Shaping a helical minibinder for a MurR/RpiR family regulator

The target is a MurR/RpiR family transcriptional regulator from Amedibacillus dolichus, possibly just one domain of the protein.

Target sequence: MKMSVLVKLREYHTLSNSENEVRMYILRNSKKVISMSTQELAAKSYTSPATVIRLCKRLELKGYSELKIQLASEIKAFETMNLDVVDQTTFKKGDSLTELIDKVTDISIHSIEETRLLLDYEVLLCVARQIMDASIIDLYGVGASNNIAFDAGYKFMRIGKSISCLSLIDRQRIQAINSDSSHFAIIISYSGETPEIIEIAKILEKNNVPAVSITGSIQNQLVNLVEYNLFVSSRESNF

The site is largely helical, with contributions from strands and loops. It is met by the first and second helices of a 73-residue minibinder.

Starting binder sequence: MKKRVKDLFKSLLRSFLISFVINLILIEVAKQKGNKDNVKKAIKMYISDVLYYFISSILSIYYFLNNDDDDDD

Predicted structure:
Amino acid sequence: MKMSVLVKLREYHTLSNSENEVRMYILRNSKKVISMSTQELAAKSYTSPATVIRLCKRLELKGYSELKIQLASEIKAFETMNLDVVDQTTFKKGDSLTELIDKVTDISIHSIEETRLLLDYEVLLCVARQIMDASIIDLYGVGASNNIAFDAGYKFMRIGKSISCLSLIDRQRIQAINSDSSHFAIIISYSGETPEIIEIAKILEKNNVPAVSITGSIQNQLVNLVEYNLFVSSRESNF
Amino acid sequence: MKKRVKDLFKSLLRSFLISFVINLILIEVAKQKGNKDNVKKAIKMYISDVLYYFISSILSIYYFLNNDDDDDD
Repeated sequence: MKMSVLVKLREYHTLSNSENEVRMYILRNSKKVISMSTQELAAKSYTSPATVIRLCKRLELKGYSELKIQLASEIKAFETMNLDVVDQTTFKKGDSLTELIDKVTDISIHSIEETRLLLDYEVLLCVARQIMDASIIDLYGVGASNNIAFDAGYKFMRIGKSISCLSLIDRQRIQAINSDSSHFAIIISYSGETPEIIEIAKILEKNNVPAVSITGSIQNQLVNLVEYNLFVSSRESNF
Repeated sequence: MKKRVKDLFKSLLRSFLISFVINLILIEVAKQKGNKDNVKKAIKMYISDVLYYFISSILSIYYFLNNDDDDDD
């Protein structure tokens, strides 16, 4: 199974300080990195070319050239899939029920495929183990994401897990304040930029609460505040 | 009006994809616990989510496209 280089970079937490500087620079500047030499990346991340090569080897890549090729391919694939699917399957007045079923099905299959390409199976396994070991699962989300959080809570209850999910944002903040490392947090924010959620994530980080984000963007504030990230296909569009 | 339908469907799709990932987590947790009944429950909840998403999406879009009496700007 070919796993995303961008996802690997986000989930890699056992790097040296120098390797971590290269990792963070790539995550923040992925489009620019495609056109950089090893020396340029090293200079921009305040490290050495040897550090860049060591990071590539930890990612199980043959070298920096392979990193650039995979990074470019991933960025192009995400941009192409998002734009082509939405533009080609626009719903029209007069569509029959059969046509709507076909269009919804086609868009949904493509979006599931994009989400599958973004999945880091090892992160999924780690999150599952953390949930098994946690004394309680705390769920966070606002607006529509709060509805999803409540539904998720019910599902975890049905398989025997203790959960806490609250509606009001002030109560979610109190939930985070009272959390410790025996909890596991599931944070749902499609944009990963919701101010109240970012505040909660900072509280959880301060309290050393292990957490997973579920978000639609691989580059947002939330992903830098939590230990685990799982990504869904983004329709954060240029609309 | 077509912008409203696109925004509605995007919202439904976003919610479904997040639930899809949650269901994958649920199935894996149930598998790691080794409880066959919990795995069956997790799979049934996933199938229920898929059915609900498709029915809700198709009916909502069909309804809005056929009941949109929006006046010309």

All structures and binding outcomes here are computed, not measured. Each mutant is made from the working design, the best binder so far, and compared with it. Mutations are always in the binder, and because they come in groups, the explanations are inferences.

Does combining Phe16 to Tyr, Ile25 to Thr and Asp49 to Asn compromise binding relative to the starting design?

Result: Yes, predicted binding is weaker. Ile25, in the first helix, rests among the target's Leu124, Val127, Phe156 and Leu230, whereas the smaller, polar threonine only grazes this oily patch. Tyr16 still meets target Ile112, and Asn49 replaces a salt bridge to target Lys155 with a hydrogen bond. The loosened packing at position 25 is a plausible cause.

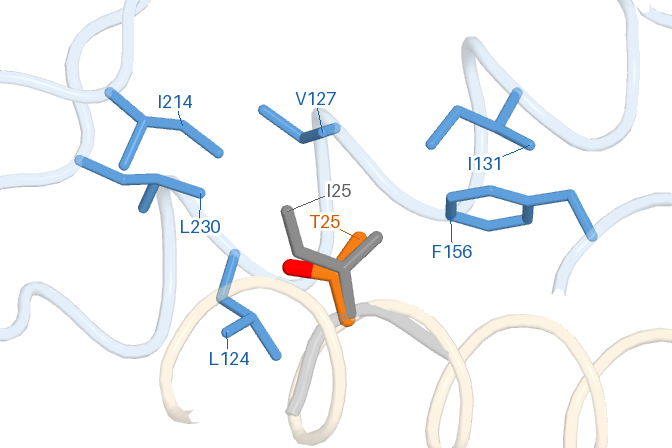
Ile25 to Thr, with the old side chain gray, the new one orange and target residues, including Leu124, Val127, Phe156 and Leu230, blue. In every panel, a dashed line is a polar contact in that particular model; some don't hold up in repeat predictions, and the text doesn't count them.

How does the mutant with Val5 to Ile, Arg14 to Gln and Phe16 to Arg compare with the working design in affinity?

Result: It is predicted to fall short. Gln14 stays against target Tyr190, but Ile5 loses touch with target Phe91, and Arg16 gives up packing with target Ile112 for a hydrogen bond to target Ser108. The binder's Phe9 and Leu13 also lose contacts. One polar link probably cannot repay so much lost hydrophobic contact along the first helix.

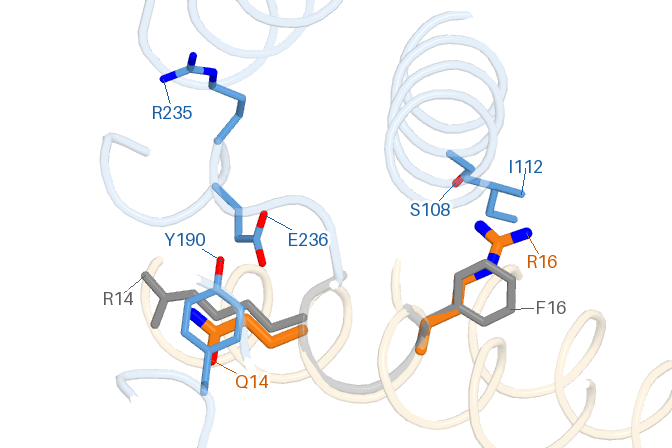
Arg14 to Gln and Phe16 to Arg, with target Ser108, Ile112 and Tyr190.

How do Asp49 to Ser and Ile58 to Trp alter the way the binder recognises the target?

Result: Modelled recognition is essentially unchanged, and the starting design stays. Both positions lie in the second helix. Ser49 hydrogen-bonds to target Lys155, losing the salt bridge but also escaping the like charge of target Asp151. Trp58 keeps target Ile101 and Val104 while trading Leu97 for a hydrogen bond to Thr105. Gains and losses may simply cancel.

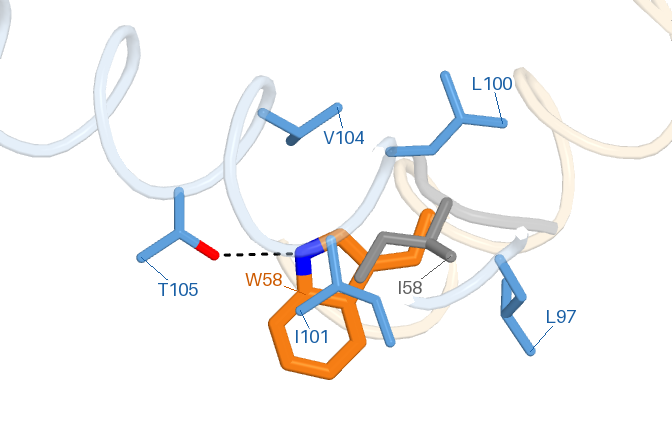
Ile58 to Trp, with target Leu97, Ile101, Val104 and Thr105.

Do Ser15 to Asn and Leu26 to Lys compromise binding relative to the working design?

Result: Yes, predicted binding is far weaker. Asn15 touches target Ile148 as serine did. Leu26 lies against target Lys155, Phe156 and Ile159, and its replacement loses Phe156, while the binder's Asn23 and Asn38 lose hydrogen bonds. The likely trouble is a positive charge placed in a hydrophobic spot, next to the target's own lysine.

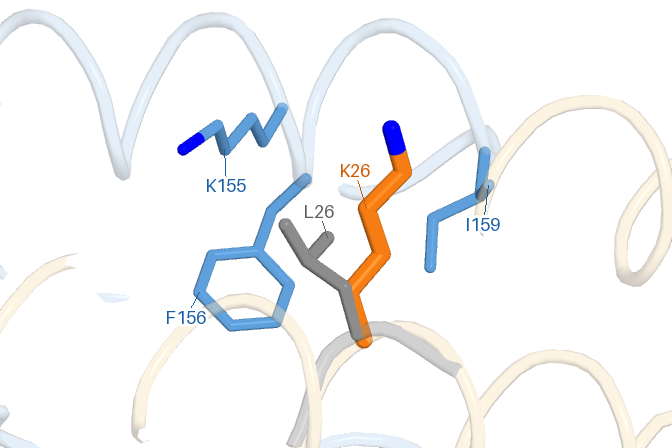
Leu26 to Lys, with target Lys155, Phe156 and Ile159.

In affinity for the target, where does the mutant with Ser19 to Lys and Ile61 to Val stand?

Result: It is predicted to outperform the working design, and both mutations are carried forward. Ser19 only brushes target Ile148, whereas lysine can lay the carbon stretch of its long side chain against it. Val61, in the second helix, retains isoleucine's partners, target Phe91 and Leu100. A few contacts disappear elsewhere, so the contacts do not clearly account for the gain.

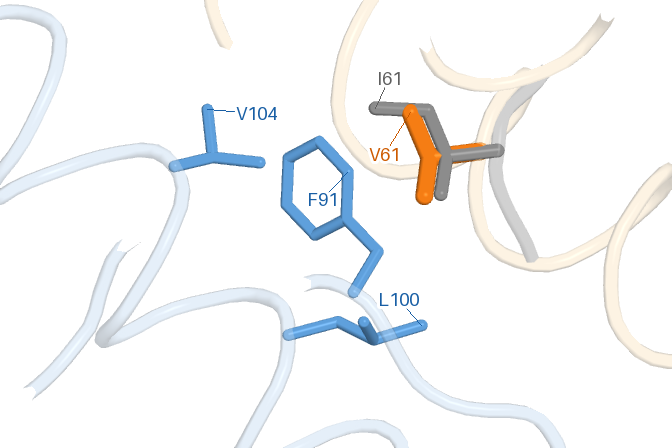
Ile61 to Val, with target Phe91, Leu100 and Val104.

What do Lys2 to Thr and Asn38 to Tyr do to recognition of the target?

Result: Modelled recognition improves, and both mutations join the working design. Thr2 makes only a glancing contact with target Phe91, where lysine had no lasting partner. Asn38, in the second helix, hydrogen-bonds to the backbone of target Ile159; tyrosine gives up that bond but lies across both Ile159 and the loop residue Gly160. A flat ring may suit this surface because glycine has no side chain to obstruct it.

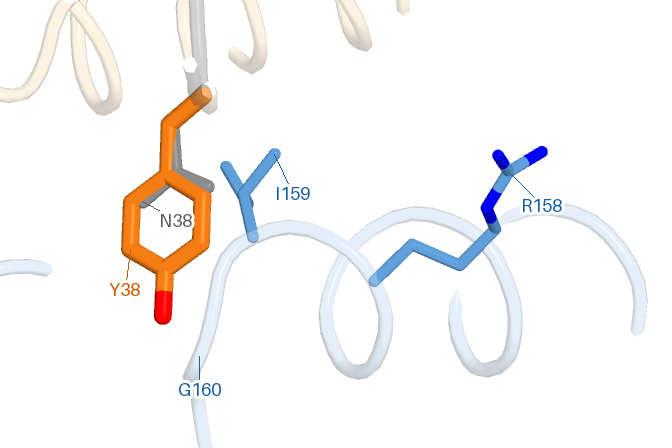
Asn38 to Tyr, with target Arg158, Ile159 and Gly160.

Is binding compromised by Ile18 to Tyr together with Asp70 to Leu?

Result: No, predicted binding about matches the working design, which is retained. Ile18 nestles among target Ile148, Ile188, Ile214 and Val232. Tyrosine keeps these, reaches target Tyr190 and Thr215, and hydrogen-bonds to the backbone of Gly216, but the binder's Ser15 and Lys19 lose hold of target Ile148. The pocket seems to accept a ring without rewarding it. Position 70, in the binder's tail, stays clear of the target.

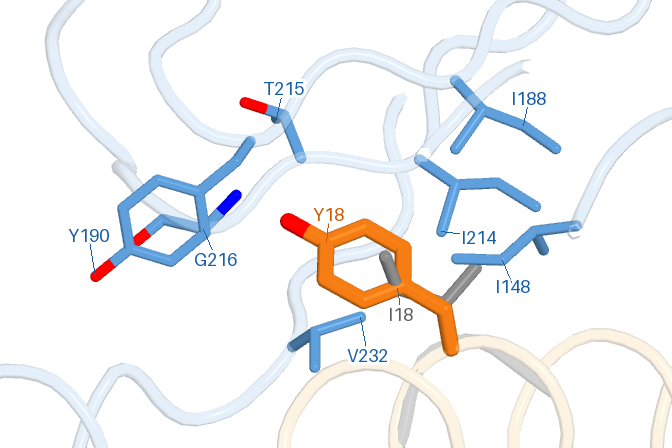
Ile18 to Tyr, with target Ile148, Ile188, Tyr190, Ile214, Gly216 and Val232.

How does the affinity of the mutant with Lys10 to His and Ile18 to Leu compare?

Result: It is predicted to match the working design closely, and neither mutation is kept. Leu18 meets the same target residues as isoleucine, again suggesting a pocket tolerant of different hydrophobic shapes. His10 touches target Glu236 and Phe239 and hydrogen-bonds to the Glu236 backbone, where lysine has no stable partner, yet no net benefit appears.

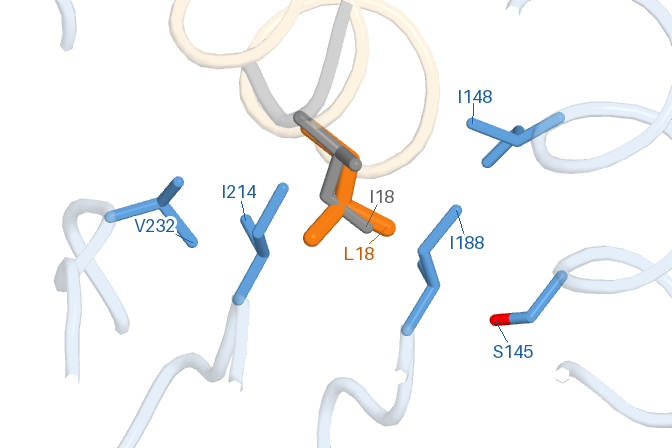
Ile18 to Leu, with target Ile148, Ile188, Ile214 and Val232.

How is recognition altered by Lys6 to Glu, Arg14 to Ala and Tyr53 to Trp?

Result: Modelled recognition worsens. Lys6 only skims the target, and Glu6 gains hydrogen bonds to the backbone of target Gln88 and Thr89 but sits near the like charge of Asp87. Ala14 forfeits the salt bridge that Arg14 makes with target Glu236 in the working design. Trp53 gains target Val104 but loses tyrosine's hydrogen bond to Ser108. Any of these polar costs could contribute.

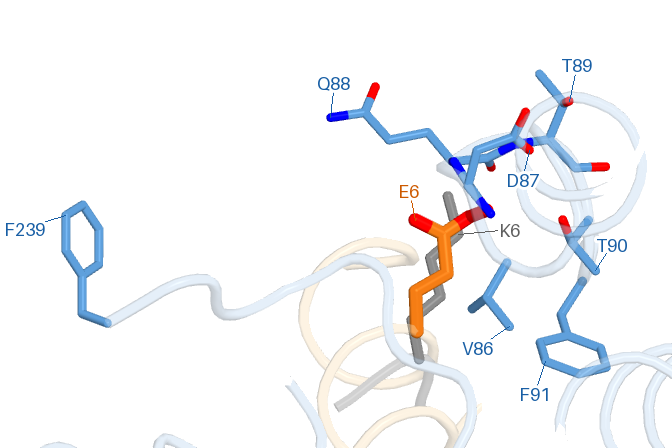
Lys6 to Glu, with target Asp87, Gln88, Thr89 and Phe91.

Do Lys6 to Ile, Val29 to Ile and Ile58 to Val compromise binding?

Result: Yes, the computed binding is poorer. Ile6 settles against target Val86, Asp87 and Phe91, Ile29 adds target Phe156 to valine's partners, and Val58 keeps target Ile101 and Val104. However, the binder's Gln32 loses target Ala128 and a hydrogen bond to the Arg129 backbone, and its Lys33 loses target Met132. Extra bulk at position 29 may lift this end of the first helix, though the cause is uncertain.

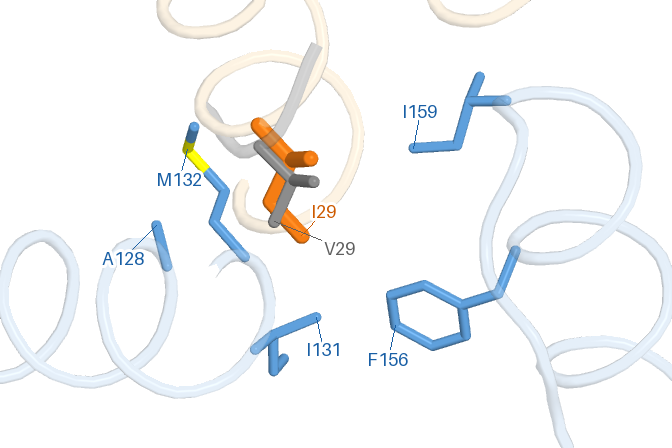
Val29 to Ile, with target Ala128, Ile131, Met132, Phe156 and Ile159.

How does the mutant with Phe16 to Leu and Tyr62 to Met measure up in affinity?

Result: It is predicted to fall short of the working design. Leu16 scarcely reaches target Ile112, which phenylalanine covers, while Met62 keeps tyrosine's partners, target Leu97 and Leu100. Both mutations remove a broad, rigid ring, which may matter even where the partners stay the same. Tyrosine, arginine and leucine at position 16 have now all appeared in poorer mutants, although never alone.

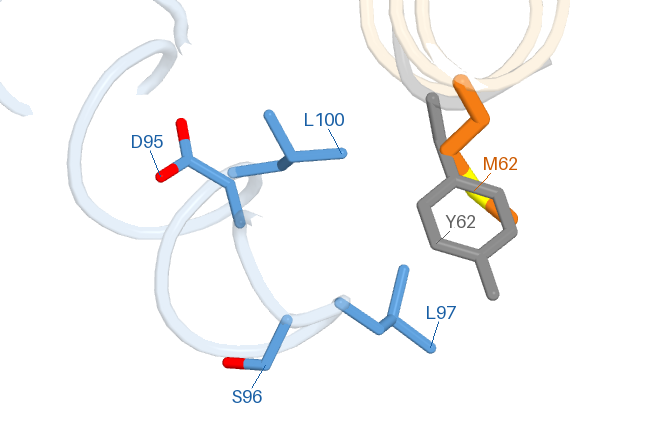
Tyr62 to Met, with target Leu97 and Leu100.

What effect do Lys41 to Trp and Asp70 to Glu have on recognition?

Result: Modelled recognition is about the same, so the working design stands. Lys41, in the second helix, just grazes target Arg158, whereas tryptophan spreads over target Tyr154, Lys155, Arg158 and Ile159. Meanwhile the binder's Tyr38 loses target Gly160 and its Ile25 loses target Leu124, perhaps offsetting the new surface. Glu70, like aspartate, finds no partner.

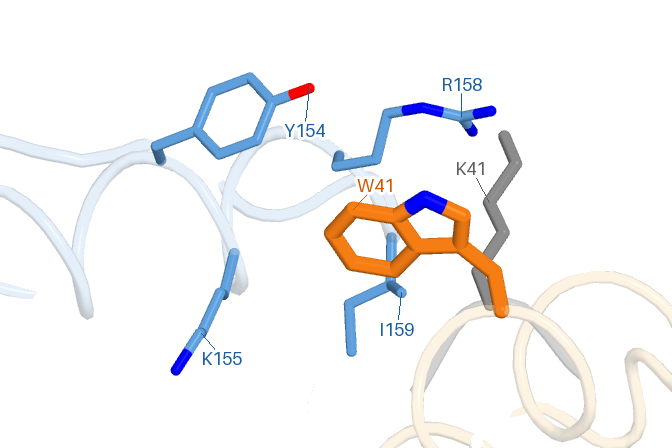
Lys41 to Trp, with target Tyr154, Lys155, Arg158 and Ile159.

Does pairing Lys10 to Leu with Lys19 to Thr compromise binding?

Result: No, predicted binding is about level, and the pair is not adopted. Leu10 gains hydrophobic contact with target Val86 and Phe239, while the shorter Thr19 keeps only a faint touch on target Ile148. Either the two effects balance or neither position matters much.

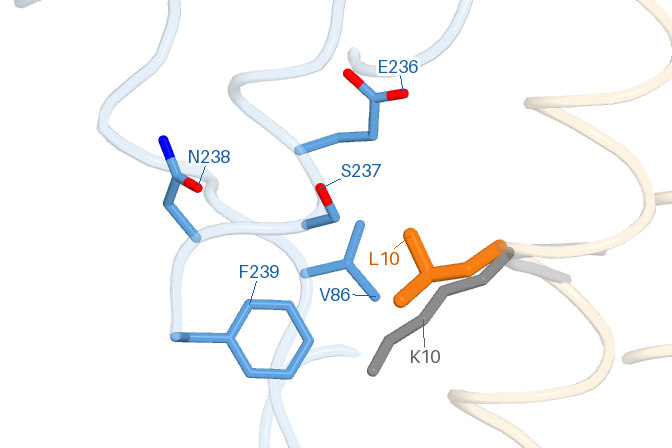
Lys10 to Leu, with target Val86, Glu236 and Phe239.

How does the mutant with Lys6 to Arg, Leu17 to Pro and Ile22 to Ala compare in affinity?

Result: It is predicted to fall far short of the working design. Leu17 spans target Ser111, Ile112, Val232 and Ser233, and proline keeps only Val232. Lacking a backbone NH, proline also tends to distort a helix. Ala22 hardly reaches target Ala152 and Ile214, against which isoleucine sits snugly. Arg6 picks up target Phe239, but that probably counts for little beside the damage to the middle of the first helix.

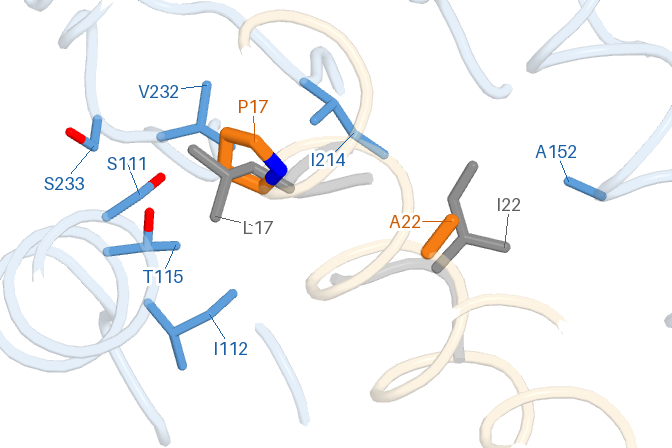
Leu17 to Pro and Ile22 to Ala, with target Ser111, Ile112, Ala152, Ile214 and Val232.

How do Leu26 to Val, Gln32 to Met and Lys33 to Ser alter recognition of the target?

Result: Modelled recognition improves, and all three mutations are kept. Val26 retains target Lys155, Phe156 and Ile159, staying hydrophobic where lysine did not. Gln32 hydrogen-bonds to the backbone of target Leu125 and Arg129; methionine instead lies along both while keeping Ala128 and Met132. Ser33 still touches target Met132, and the binder's Glu28 gains a hydrogen bond to target Tyr121. Methionine's flexible, nonpolar chain may suit this helical face, but the credit cannot be divided.

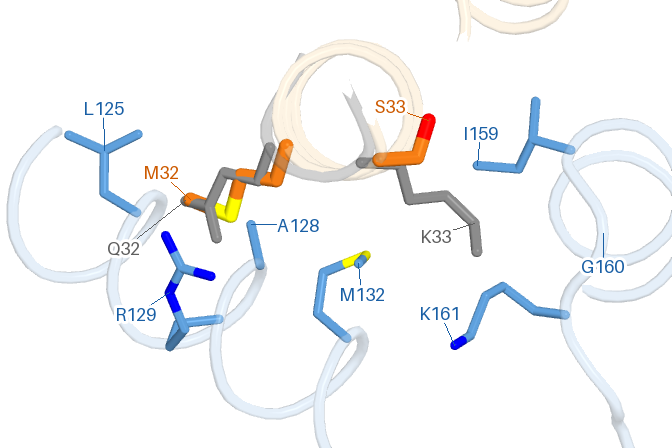
Gln32 to Met and Lys33 to Ser, with target Leu125, Ala128, Arg129 and Met132.

This mutant is the best design overall. It carries Lys2 to Thr, Ser19 to Lys, Leu26 to Val, Gln32 to Met, Lys33 to Ser, Asn38 to Tyr and Ile61 to Val. It is predicted to bind far better than the starting design, with a confidently modelled interface.

Final binder sequence: MTKRVKDLFKSLLRSFLIKFVINLIVIEVAKMSGNKDYVKKAIKMYISDVLYYFISSILSVYYFLNNDDDDDD

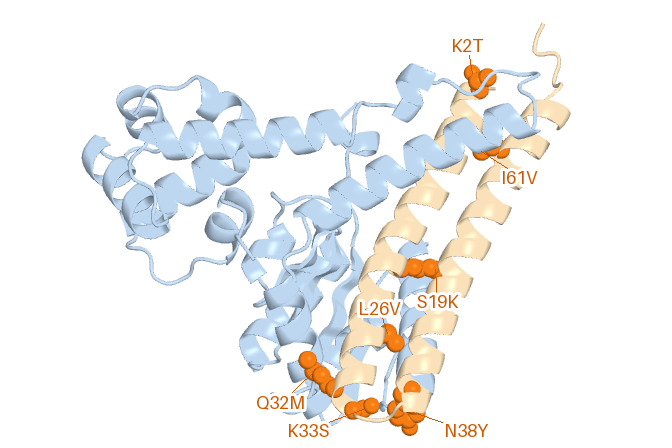
The final complex, with the target pale blue, the binder pale orange and side chains that differ from the start as orange spheres.

The predictions favor a continuous hydrophobic face on the binder's first helix. Phe9, Phe16, Leu17, Ile18, Ile22 and Ile25 cover a target surface that includes Phe91, Ile112, Ile148, Ile214, Phe156 and Leu230. Position 18 tolerates leucine or tyrosine, position 26 suits valine or leucine, and the best design has Val29 and Met32 against target Ala128 and Met132.

On the second helix, they favor Tyr38 over target Ile159 and Gly160, and nonpolar or aromatic side chains at positions 54, 58, 61 and 62, facing the target from Phe91 to Ser108. The best design also keeps polar links from Arg14 to target Glu236, Tyr53 to target Ser108 and Asp49 to target Lys155, though the last appears replaceable.

With the caution that no mutation is tested alone, the predictions argue against proline within the first helix, a positive charge at position 26, shrinking positions 22 or 25, and replacing Phe16. Extra contacts at positions 10, 18 and 41 bring no clear predicted gain, so preserving the hydrophobic core appears to matter more than enlarging the interface.